Engineer: What is the starting design, and how does it sit on the target?

The target is a YbjN domain-containing protein: MAMVGLFWITETSVYVGAEPEGYGRSVRLTADGVEALGTDQRGSWAWVDVRALGVHCAPVRSGSRWMVGAAVSTVLDAALGGGEVPPVFEVHVEDEDGTTELDTYSAALHGYATFEYDLSVMLLQRFVTGIANVSVLLDWGRAHAVEGTPGREAREALLRQWMEA

The starting design is a 64-residue minibinder: GPEDLSDDDLEDAIFDNAFLTLRYRRRYKRNIGSEAGAAYFRAYMSYMARFFDAVAEFERREAQ

Here is the predicted structure of the unmutated complex.
């Protein structure tokens, strides 16, 4: 799997935020639309019916030094028997009936890089307008997701490329 | 290894491996006693090793 911007990309699937843990909440993007996953969070929207997609409360990092110490404490606490719940953020799906607030888990423990967050939000808007297509991310995932997460420059280039597909 | 990463890529590796460590620890804990659980434990240990290798390199750079 690869983490590119807000997108978690597997060989078969694209998610906003982390892929689901068992029956946990998540948001999946398909060629046909948006899917809400989770026992208490179900829904499906065709792209033609989506008026807007918003991302709210996603953690975005601007400085990282003290956050490395926090990450070490978190991993050590878990290894010593503690429990951690990943940060949650929201995807808001607007259709003709109003706005539905969906939960997903952050894949960036202490926040997404600002440039990736910004480009990902722009790309989501382009999926809504049809200028960009989730199929391009799915095709990329099928070919490259087994290679893991690309470096930062490559991730920026991919997000920019996908916006113009 | 982590010593070959740019400062930005090293930062990303720290946080990405931290997240994956915690995710695979949860998967392991939910699947103790199965072959899937054994695979999750190996992934958890692998991501944790990568995490601490990246942190060690980060700390080495900060100490110079």
């Amino acid at each position: 799997m690869a983490m590119v911007g807000l997108f978690w990309i597997t060989e078969t699937s694209v998610y906003v935020g982390a892929e689901p843990e068992g029956y946990g909440r998540s948001v999946r993007l398909t060629a046909d639309g948006v899917e809400a996953l989770g026992t208490d969070q179900r829904g499906s929207w065709a792209w033609v019916d989506v008026r807007a997609l918003g991302v709210h409360c996603a953690p975005v990092r601007s400085g990282s030094r003290w956050m490395v110490g926090a990450a070490v404490s978190t991993v050590l606490d878990a290894a010593l028997g503690g429990g951690e719940v990943p940060p949650v953020f929201e995807v808001h799906v607007e259709d003709e009936d109003g706005t539905t607030e969906l939960d997903t888990y952050s894949a960036a423990l202490h926040g997404y890089a600002t440039f990736e967050y910004d480009l990902s939000v722009m790309l989501l808007q382009r999926f809504v307008t049809g200028i960009a297509n989730v199929s391009v991310l799915l095709d990329w995932g099928r070919a490259h997701a087994v290679e893991g997460t690309p470096g930062r420059e490559a991730r920026e280039a991919l997000l920019r490329q996908w916006m113009e597909a | 290894g982590p010593e070959d990463l740019s400062d930005d890529d090293l930062e990303d590796a720290i946080f990405d491996n931290a997240f994956l460590t915690l995710r695979y620890r949860r998967r392991y804990k939910r699947n103790i006693g199965s072959e899937a659980g054994a695979a999750y434990f190996r992934a958890y240990m692998s991501y944790m090793a990568r995490f601490f290798d990246a942190v060690a390199e980060f700390e080495r750079r900060e100490a110079q």

Analyst: Every structure and outcome here is a computed prediction, with nothing measured. The binder lays two helices against the target. On helix 1, Asp8, Glu11 and Asp12 form salt bridges within a target patch made of Arg61, Arg152 and Arg155. Further along, binder Phe15 and Phe19 rest on largely nonpolar surface, and a run of binder arginines meets target Glu19 and Glu21. On helix 2, Met48, Phe51, Phe52, Val55 and Phe58 cover a target helix bearing Val68, Val72 and Val75.

Engineer: With that as the baseline, what does R25S do?

Analyst: Predicted binding is essentially unchanged, so the baseline stays. Binder Arg25 lies against target Ala78 and hydrogen-bonds to the backbone of Ala78 and Gly82, whereas serine only grazes Ala78. The salt bridge from binder Arg26 to target Glu21 also goes. These interactions appear dispensable.

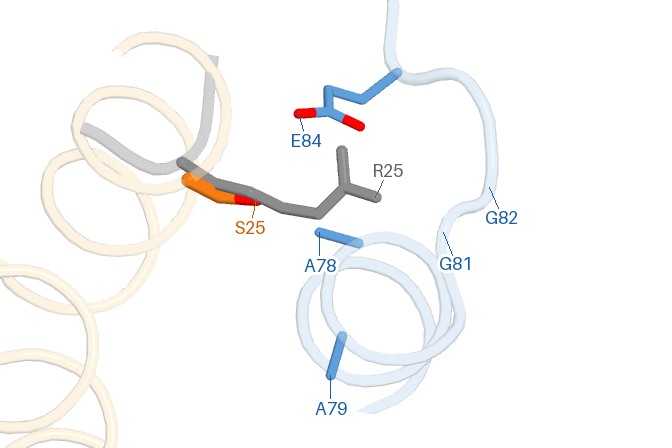
R25S near target Ala78 and Gly82, with the old side chain in gray, the new one in orange and target residues in blue. Throughout, dashed lines are the polar contacts of just the one model drawn; the text counts only contacts that most of the models share.

Engineer: What about R30H+F51Y?

Analyst: That variant ranks worse and is dropped. In the baseline, binder Arg30 pairs with target Glu21, and binder Phe51 sits on target Ala71, Val72 and Val75. The variant has no reliable placement, so its contacts are unknown. A hydroxyl may be costly on that nonpolar patch, but either substitution could be responsible.

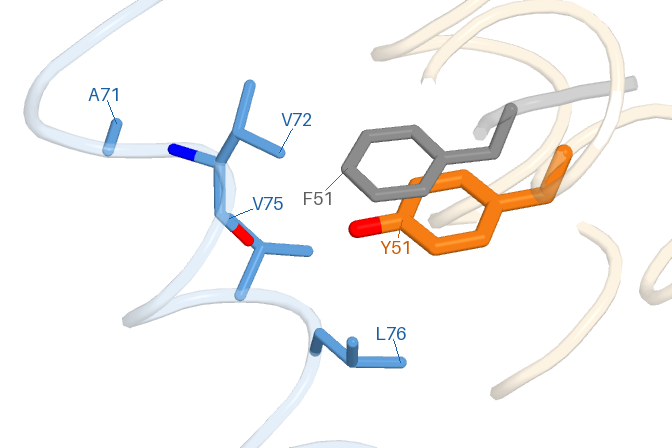
F51Y beside target Ala71, Val72 and Val75.

Engineer: How does A18E fare?

Analyst: Predicted binding is improved, and this becomes the baseline. The binder's Ala18, midway along helix 1, scarcely reaches target Ala71, Val75 and Leu109. Glutamate packs against them and hydrogen-bonds to target His110. Its carbon stem probably fills spare room while its carboxylate finds a polar partner.

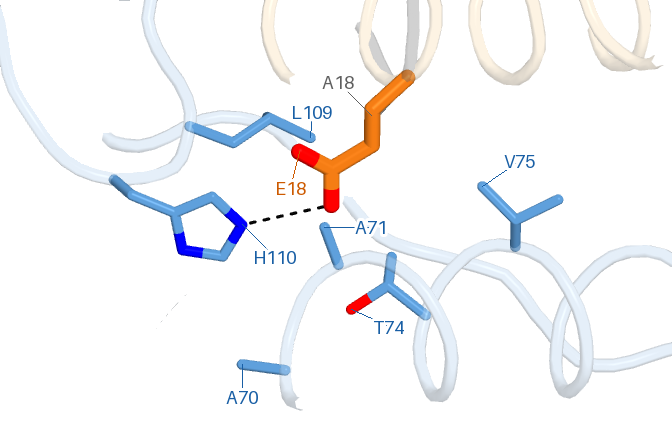
A18E among target Ala71, Val75, Leu109 and His110.

Engineer: And E18M+Y44F?

Analyst: It ranks about level, so binder Glu18 stays. Methionine gives up the hydrogen bond to target His110 but keeps the packing and extends it to Thr74. On helix 2, Phe44 settles against target Ala79, which tyrosine only brushed, and binder Asp12 picks up a hydrogen bond to His110. These gains may offset the loss.

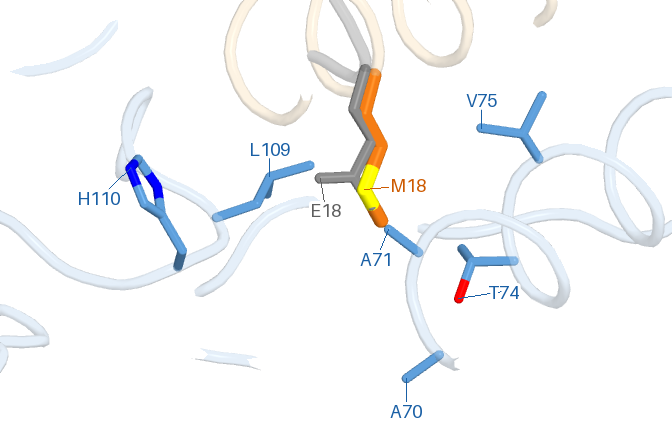
E18M with target Ala71, Thr74, Val75 and His110.

Engineer: What happens with F51D?

Analyst: Predicted binding is sharply reduced, and the substitution is discarded. Binder Phe51 covers target Ala71, Val72 and Val75, and with aspartate no dependable bound arrangement emerges. The likely cause is the loss of a broad hydrophobic ring, together with the cost of stripping water from a charge against nonpolar side chains.

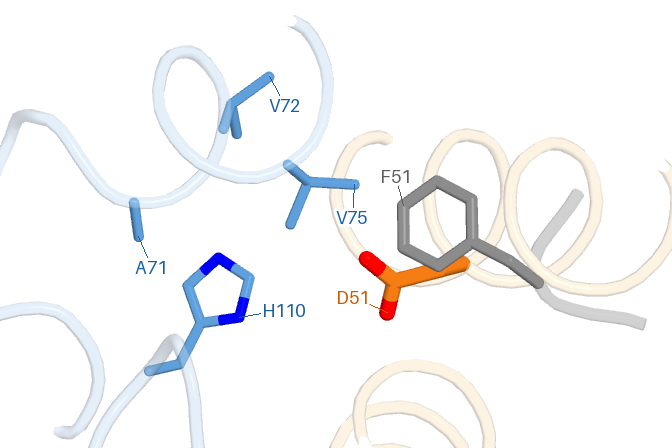
F51D facing target Ala71, Val72 and Val75.

Engineer: What does Y24F do?

Analyst: The ranking hardly moves, and the baseline holds. Neither ring at this helix 1 position keeps a lasting contact with the target, which plausibly explains why the hydroxyl matters little.

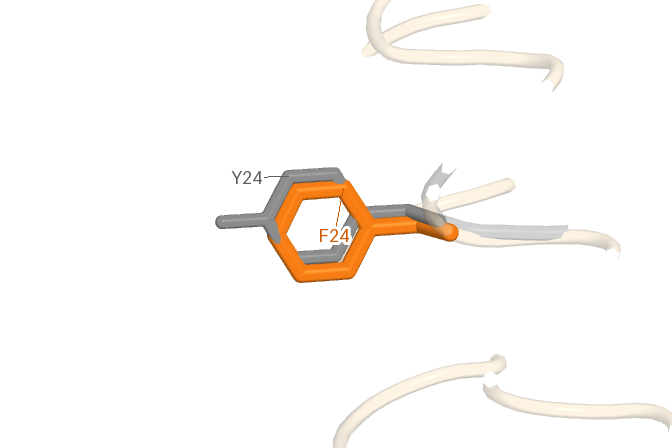
Y24F, with no target residue near enough to be drawn.

Engineer: How about E18A+F19Y?

Analyst: The pair ranks worse and is set aside. Returning binder position 18 to alanine removes the hydrogen bond to target His110 and most of that position's packing. Binder Tyr19 keeps phenylalanine's contacts with target Trp8 and Ala107 but loses Pro86 and Leu109. Undoing the helpful A18E is a likely cause, though tyrosine's share is not isolated.

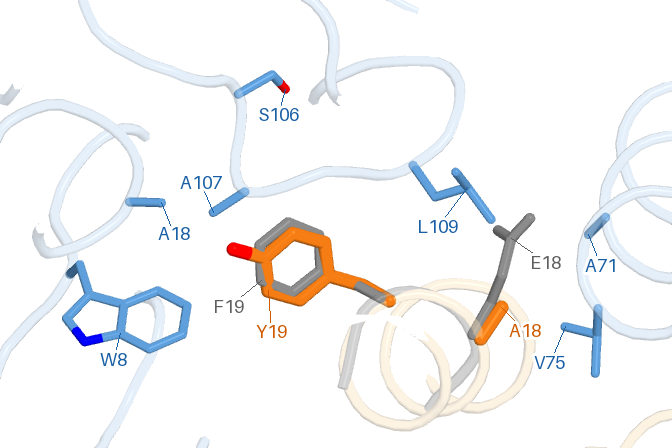
E18A+F19Y near target Trp8, Val75, Ala107 and Leu109.

Engineer: What comes of D9E+L22Y?

Analyst: It ranks far worse, so neither is kept. Binder Asp9 touches target Gly151 and hydrogen-bonds to the backbone of Arg152, while binder Leu22 rests on target Thr74 and Glu84. The variant cannot be placed with confidence. A longer acid might misalign the backbone bond, or tyrosine might crowd its site, but both are conjecture.

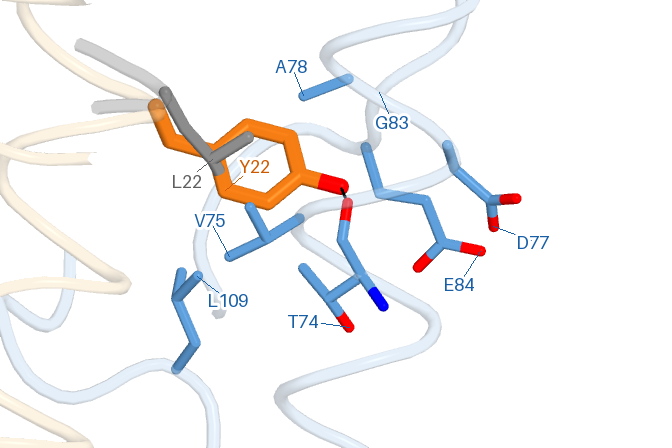
L22Y beside target Thr74, Ala78 and Glu84.

Engineer: And D16H+E18V?

Analyst: Predicted binding is reduced, leaving the baseline in place. Binder His16 touches target Met3 as aspartate did. Binder Val18 still meets target Ala71, Val75 and Leu109, but its side chain cannot hydrogen-bond to His110. A short, branched residue may replace glutamate less well than flexible methionine, although His16 could also contribute.

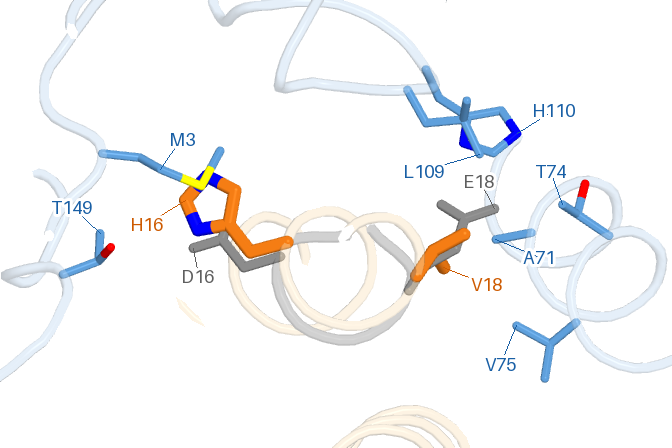
D16H+E18V with target Met3, Ala71, Val75 and His110.

Engineer: Where does D12Q+F19R land?

Analyst: It ranks far worse than the baseline and is dropped. Binder Asp12 normally pairs with target Arg61, Arg152 and Arg155, and binder Phe19 nestles among target Trp8, Pro86, Ala107 and Leu109. The variant's position is too uncertain to show new contacts. Neutralizing the acid and putting a charge in a hydrophobic site could each be damaging.

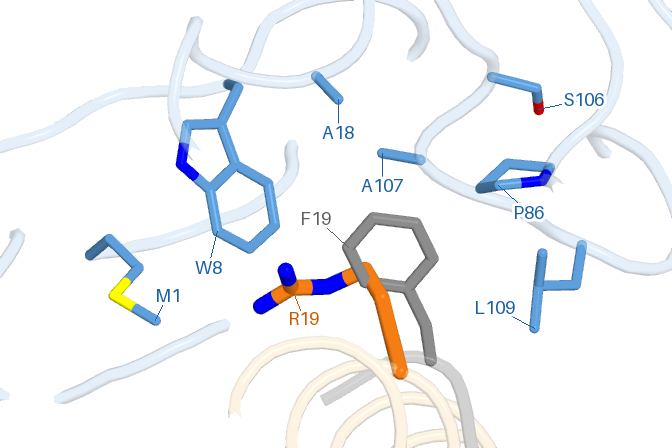
F19R among target Trp8, Pro86, Ala107 and Leu109.

Engineer: What about L22F+F58W?

Analyst: Predicted binding is reduced, and neither carries forward. Binder Phe22 keeps leucine's contacts with target Thr74 and Glu84 and adds Val75 and Ala78. On helix 2, Trp58 lies on target Arg65 and Val68, as phenylalanine did. The contacts do not explain the decline, but they show that touching more of the target need not help.

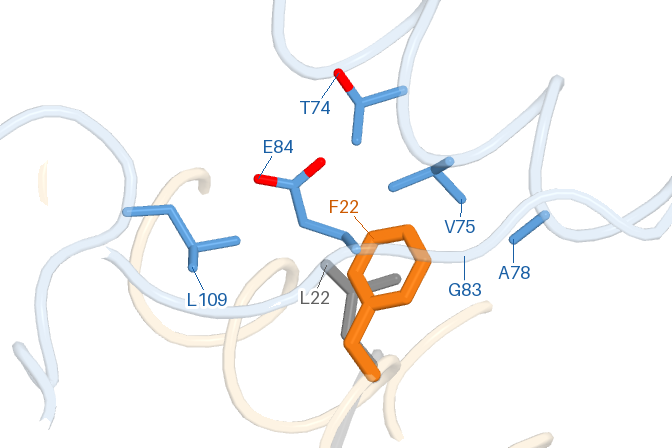
L22F near target Thr74, Val75, Ala78 and Glu84.

Engineer: How does F19W+L20H do?

Analyst: This variant ranks worse and is not retained. Binder Trp19 adds the target's Ala18 to phenylalanine's contacts, and binder His20 rests on target Met1 and Trp8, which leucine only skimmed. However, binder Arg23 loses its contact with Trp8 and its hydrogen bond to the backbone of target Glu19. The new rings may displace this neighbor.

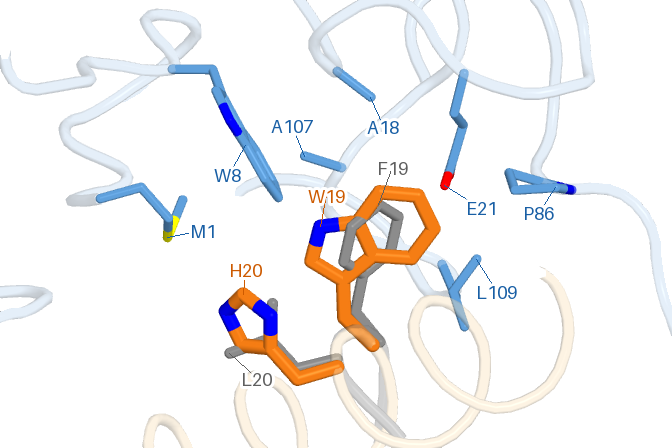
F19W+L20H beside target Met1, Trp8 and Ala18.

Engineer: And F19Y+F52Y?

Analyst: Predicted binding is about the same, so the baseline stands. Binder Tyr19 stays on target Trp8, Ala107 and Leu109 but leaves Pro86, while binder Tyr52 keeps target Val75 and leaves Leu76. Elsewhere, binder Glu11 gains packing with target Ser64, and binder Glu18 with target His110. Together, the hydroxyls seem tolerated.

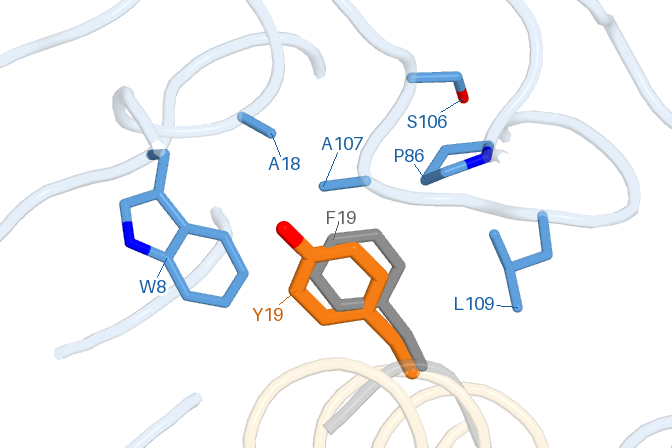
F19Y with target Trp8, Pro86, Ala107 and Leu109.

Engineer: What does E18Q do?

Analyst: It ranks worse, and glutamate stays. Binder Gln18 makes the same packing with target Ala71, Val75 and Leu109 and still hydrogen-bonds to His110, so the contacts alone give no explanation. With shape nearly constant, the negative charge may make glutamate a better partner for the histidine. Charge is not indispensable, though, since the variant with methionine held level, perhaps through other contacts.

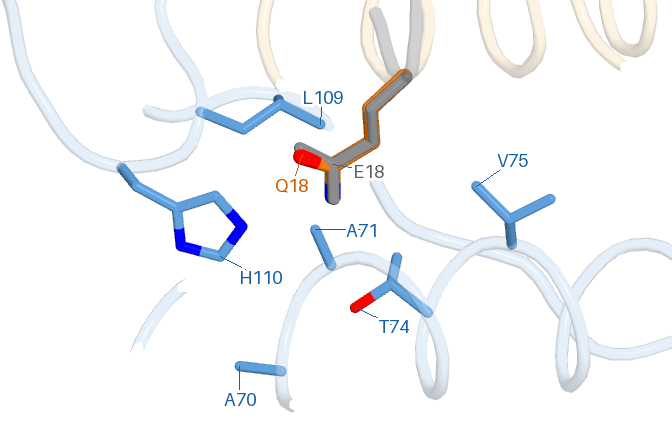
E18Q among target Ala71, Val75, Leu109 and His110.

Engineer: What happens with F19Y+E62K?

Analyst: Predicted binding is improved, and both substitutions enter the baseline. Binder Tyr19 again holds target Trp8, Ala107 and Leu109 without Pro86. Near the end of helix 2, Glu62 had a salt bridge to target Arg65, which lysine hardly touches. These losses do not account for a gain. The earlier variants containing F19Y brought no improvement, which hints at E62K, but neither substitution appears alone.

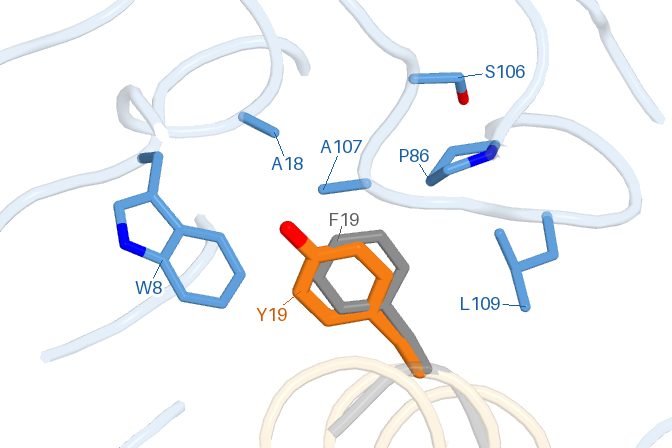
F19Y against target Trp8, Ala107 and Leu109.

Engineer: How about D9N+D12W?

Analyst: Predicted binding is greatly reduced, and the pair is discarded. Binder Asn9 loses aspartate's hydrogen bond to the backbone of target Arg152. Binder Trp12 leans on target Met3 and Arg155, replacing the salt bridges to Arg61, Arg152 and Arg155. Binder Glu11 also loses its bridge to Arg152. This basic patch probably needs acidic partners, although the two substitutions cannot be separated.

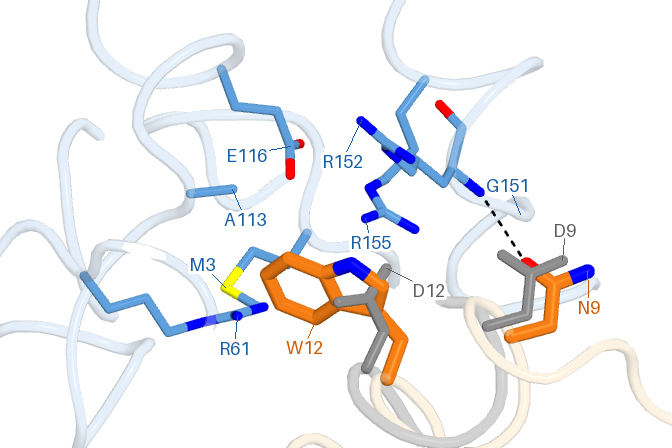
D9N+D12W near target Met3, Arg61, Arg152 and Arg155.

Engineer: And L22M+R25Q?

Analyst: The ranking is effectively unchanged, so neither is adopted. Binder Met22 keeps leucine's contact with target Thr74 and adds Ala78. Binder Gln25 reproduces arginine's hydrogen bonds to the backbone of target Ala78 and Gly82. As R25S suggested, position 25 seems not to need a positive charge.

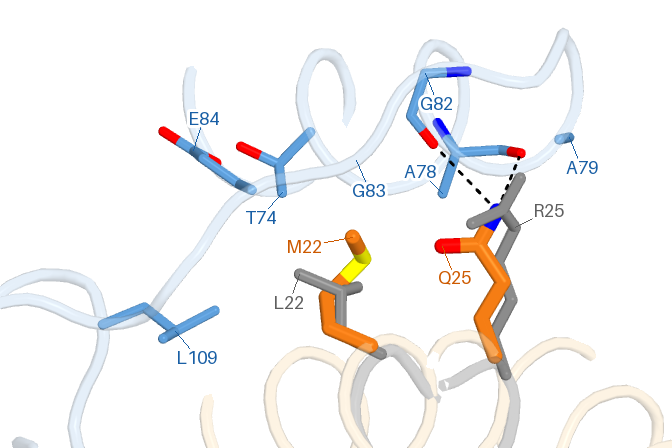
L22M+R25Q beside target Thr74, Ala78 and Gly82.

Engineer: What comes of E18V+R23M?

Analyst: It ranks worse, and the baseline remains. Binder Val18 touches target Ala71, Thr74 and Val75 but loses Leu109 and the hydrogen bond to His110. Binder Met23 trades arginine's salt bridge with target Glu19 for contact with Met1. Both variants containing Val18 decline, which casts suspicion on valine without isolating it.

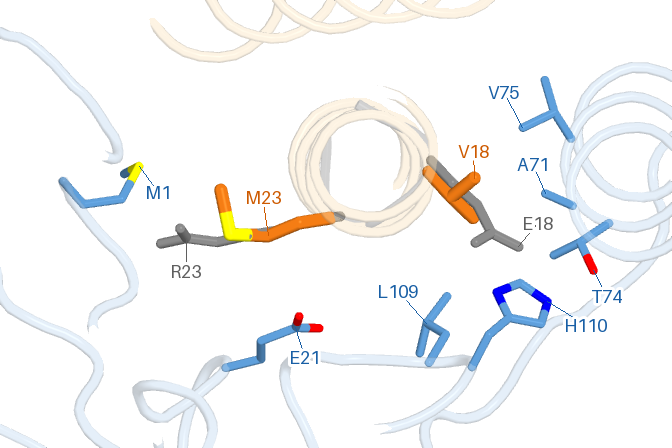
E18V+R23M with target Met1, Ala71, Val75 and His110.

Engineer: How does E11L+R23M fare?

Analyst: It ranks better and becomes the baseline. Binder Glu11 had salt bridges to target Arg61 and Arg152 and a hydrogen bond to Ser64, whereas leucine simply packs against Ser64 and Arg65. Binder Met23 again leaves target Glu19 for Met1, and binder Arg26 gains packing with target Glu21. Nonpolar contact may be worth more here than ion pairs that compete with water. Since R23M also appears in a losing variant, its companion seems to matter, but the credit belongs to the pair.

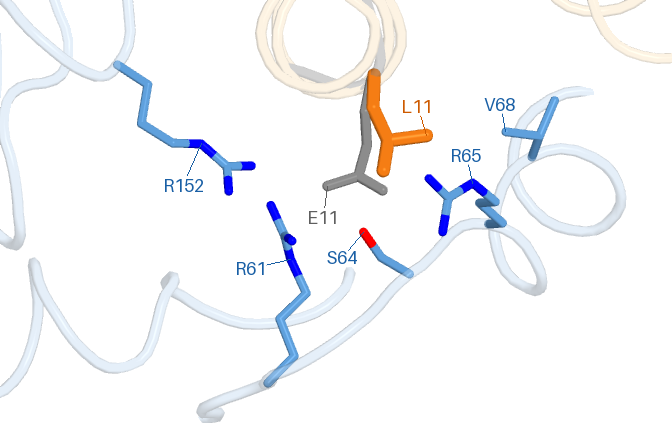
E11L near target Arg61, Ser64, Arg65 and Arg152.

Engineer: Which design is best overall?

Analyst: The one carrying E11L+A18E+F19Y+R23M+E62K. It ranks far better than the start, and its interface is predicted with confidence.

Its sequence is: GPEDLSDDDLLDAIFDNEYLTLMYRRRYKRNIGSEAGAAYFRAYMSYMARFFDAVAEFERRKAQ

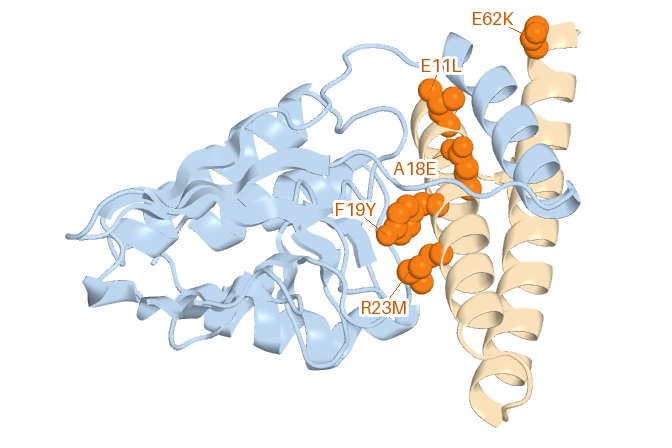
The whole final complex, with the target in pale blue, the binder in pale orange and the side chains that differ from the start as orange spheres.

Engineer: So what does this target want from a binder?

Analyst: The predictions favor an acidic anchor next to a long hydrophobic contact. Early in helix 1, binder Asp8, Asp9 and Asp12 engage the target's basic patch, with Asp12 reaching Arg61, Arg152 and Arg155. Binder Phe15, never varied, lies between target Arg61, Val68 and His110. At binder position 18, glutamate is favored, packing along its stem and bonding to target His110, and it is the only gain traced to a single substitution. Position 19 suits phenylalanine or tyrosine against target Trp8, Ala107 and Leu109. Helix 2 should present hydrophobic side chains, notably Phe51, to target Val68, Val72 and Val75.

Some salt bridges appear expendable, since the best design has leucine at 11, methionine at 23 and lysine at 62, and binder positions 24 and 25 tolerate the changes made there. The predictions argue most directly against aspartate at 51 and alanine or glutamine at 18. From paired substitutions, and so less surely, they also argue against replacing Asp9 or Asp12, and against valine at 18, arginine or tryptophan at 19, aromatic rings at 22 and tyrosine at 51.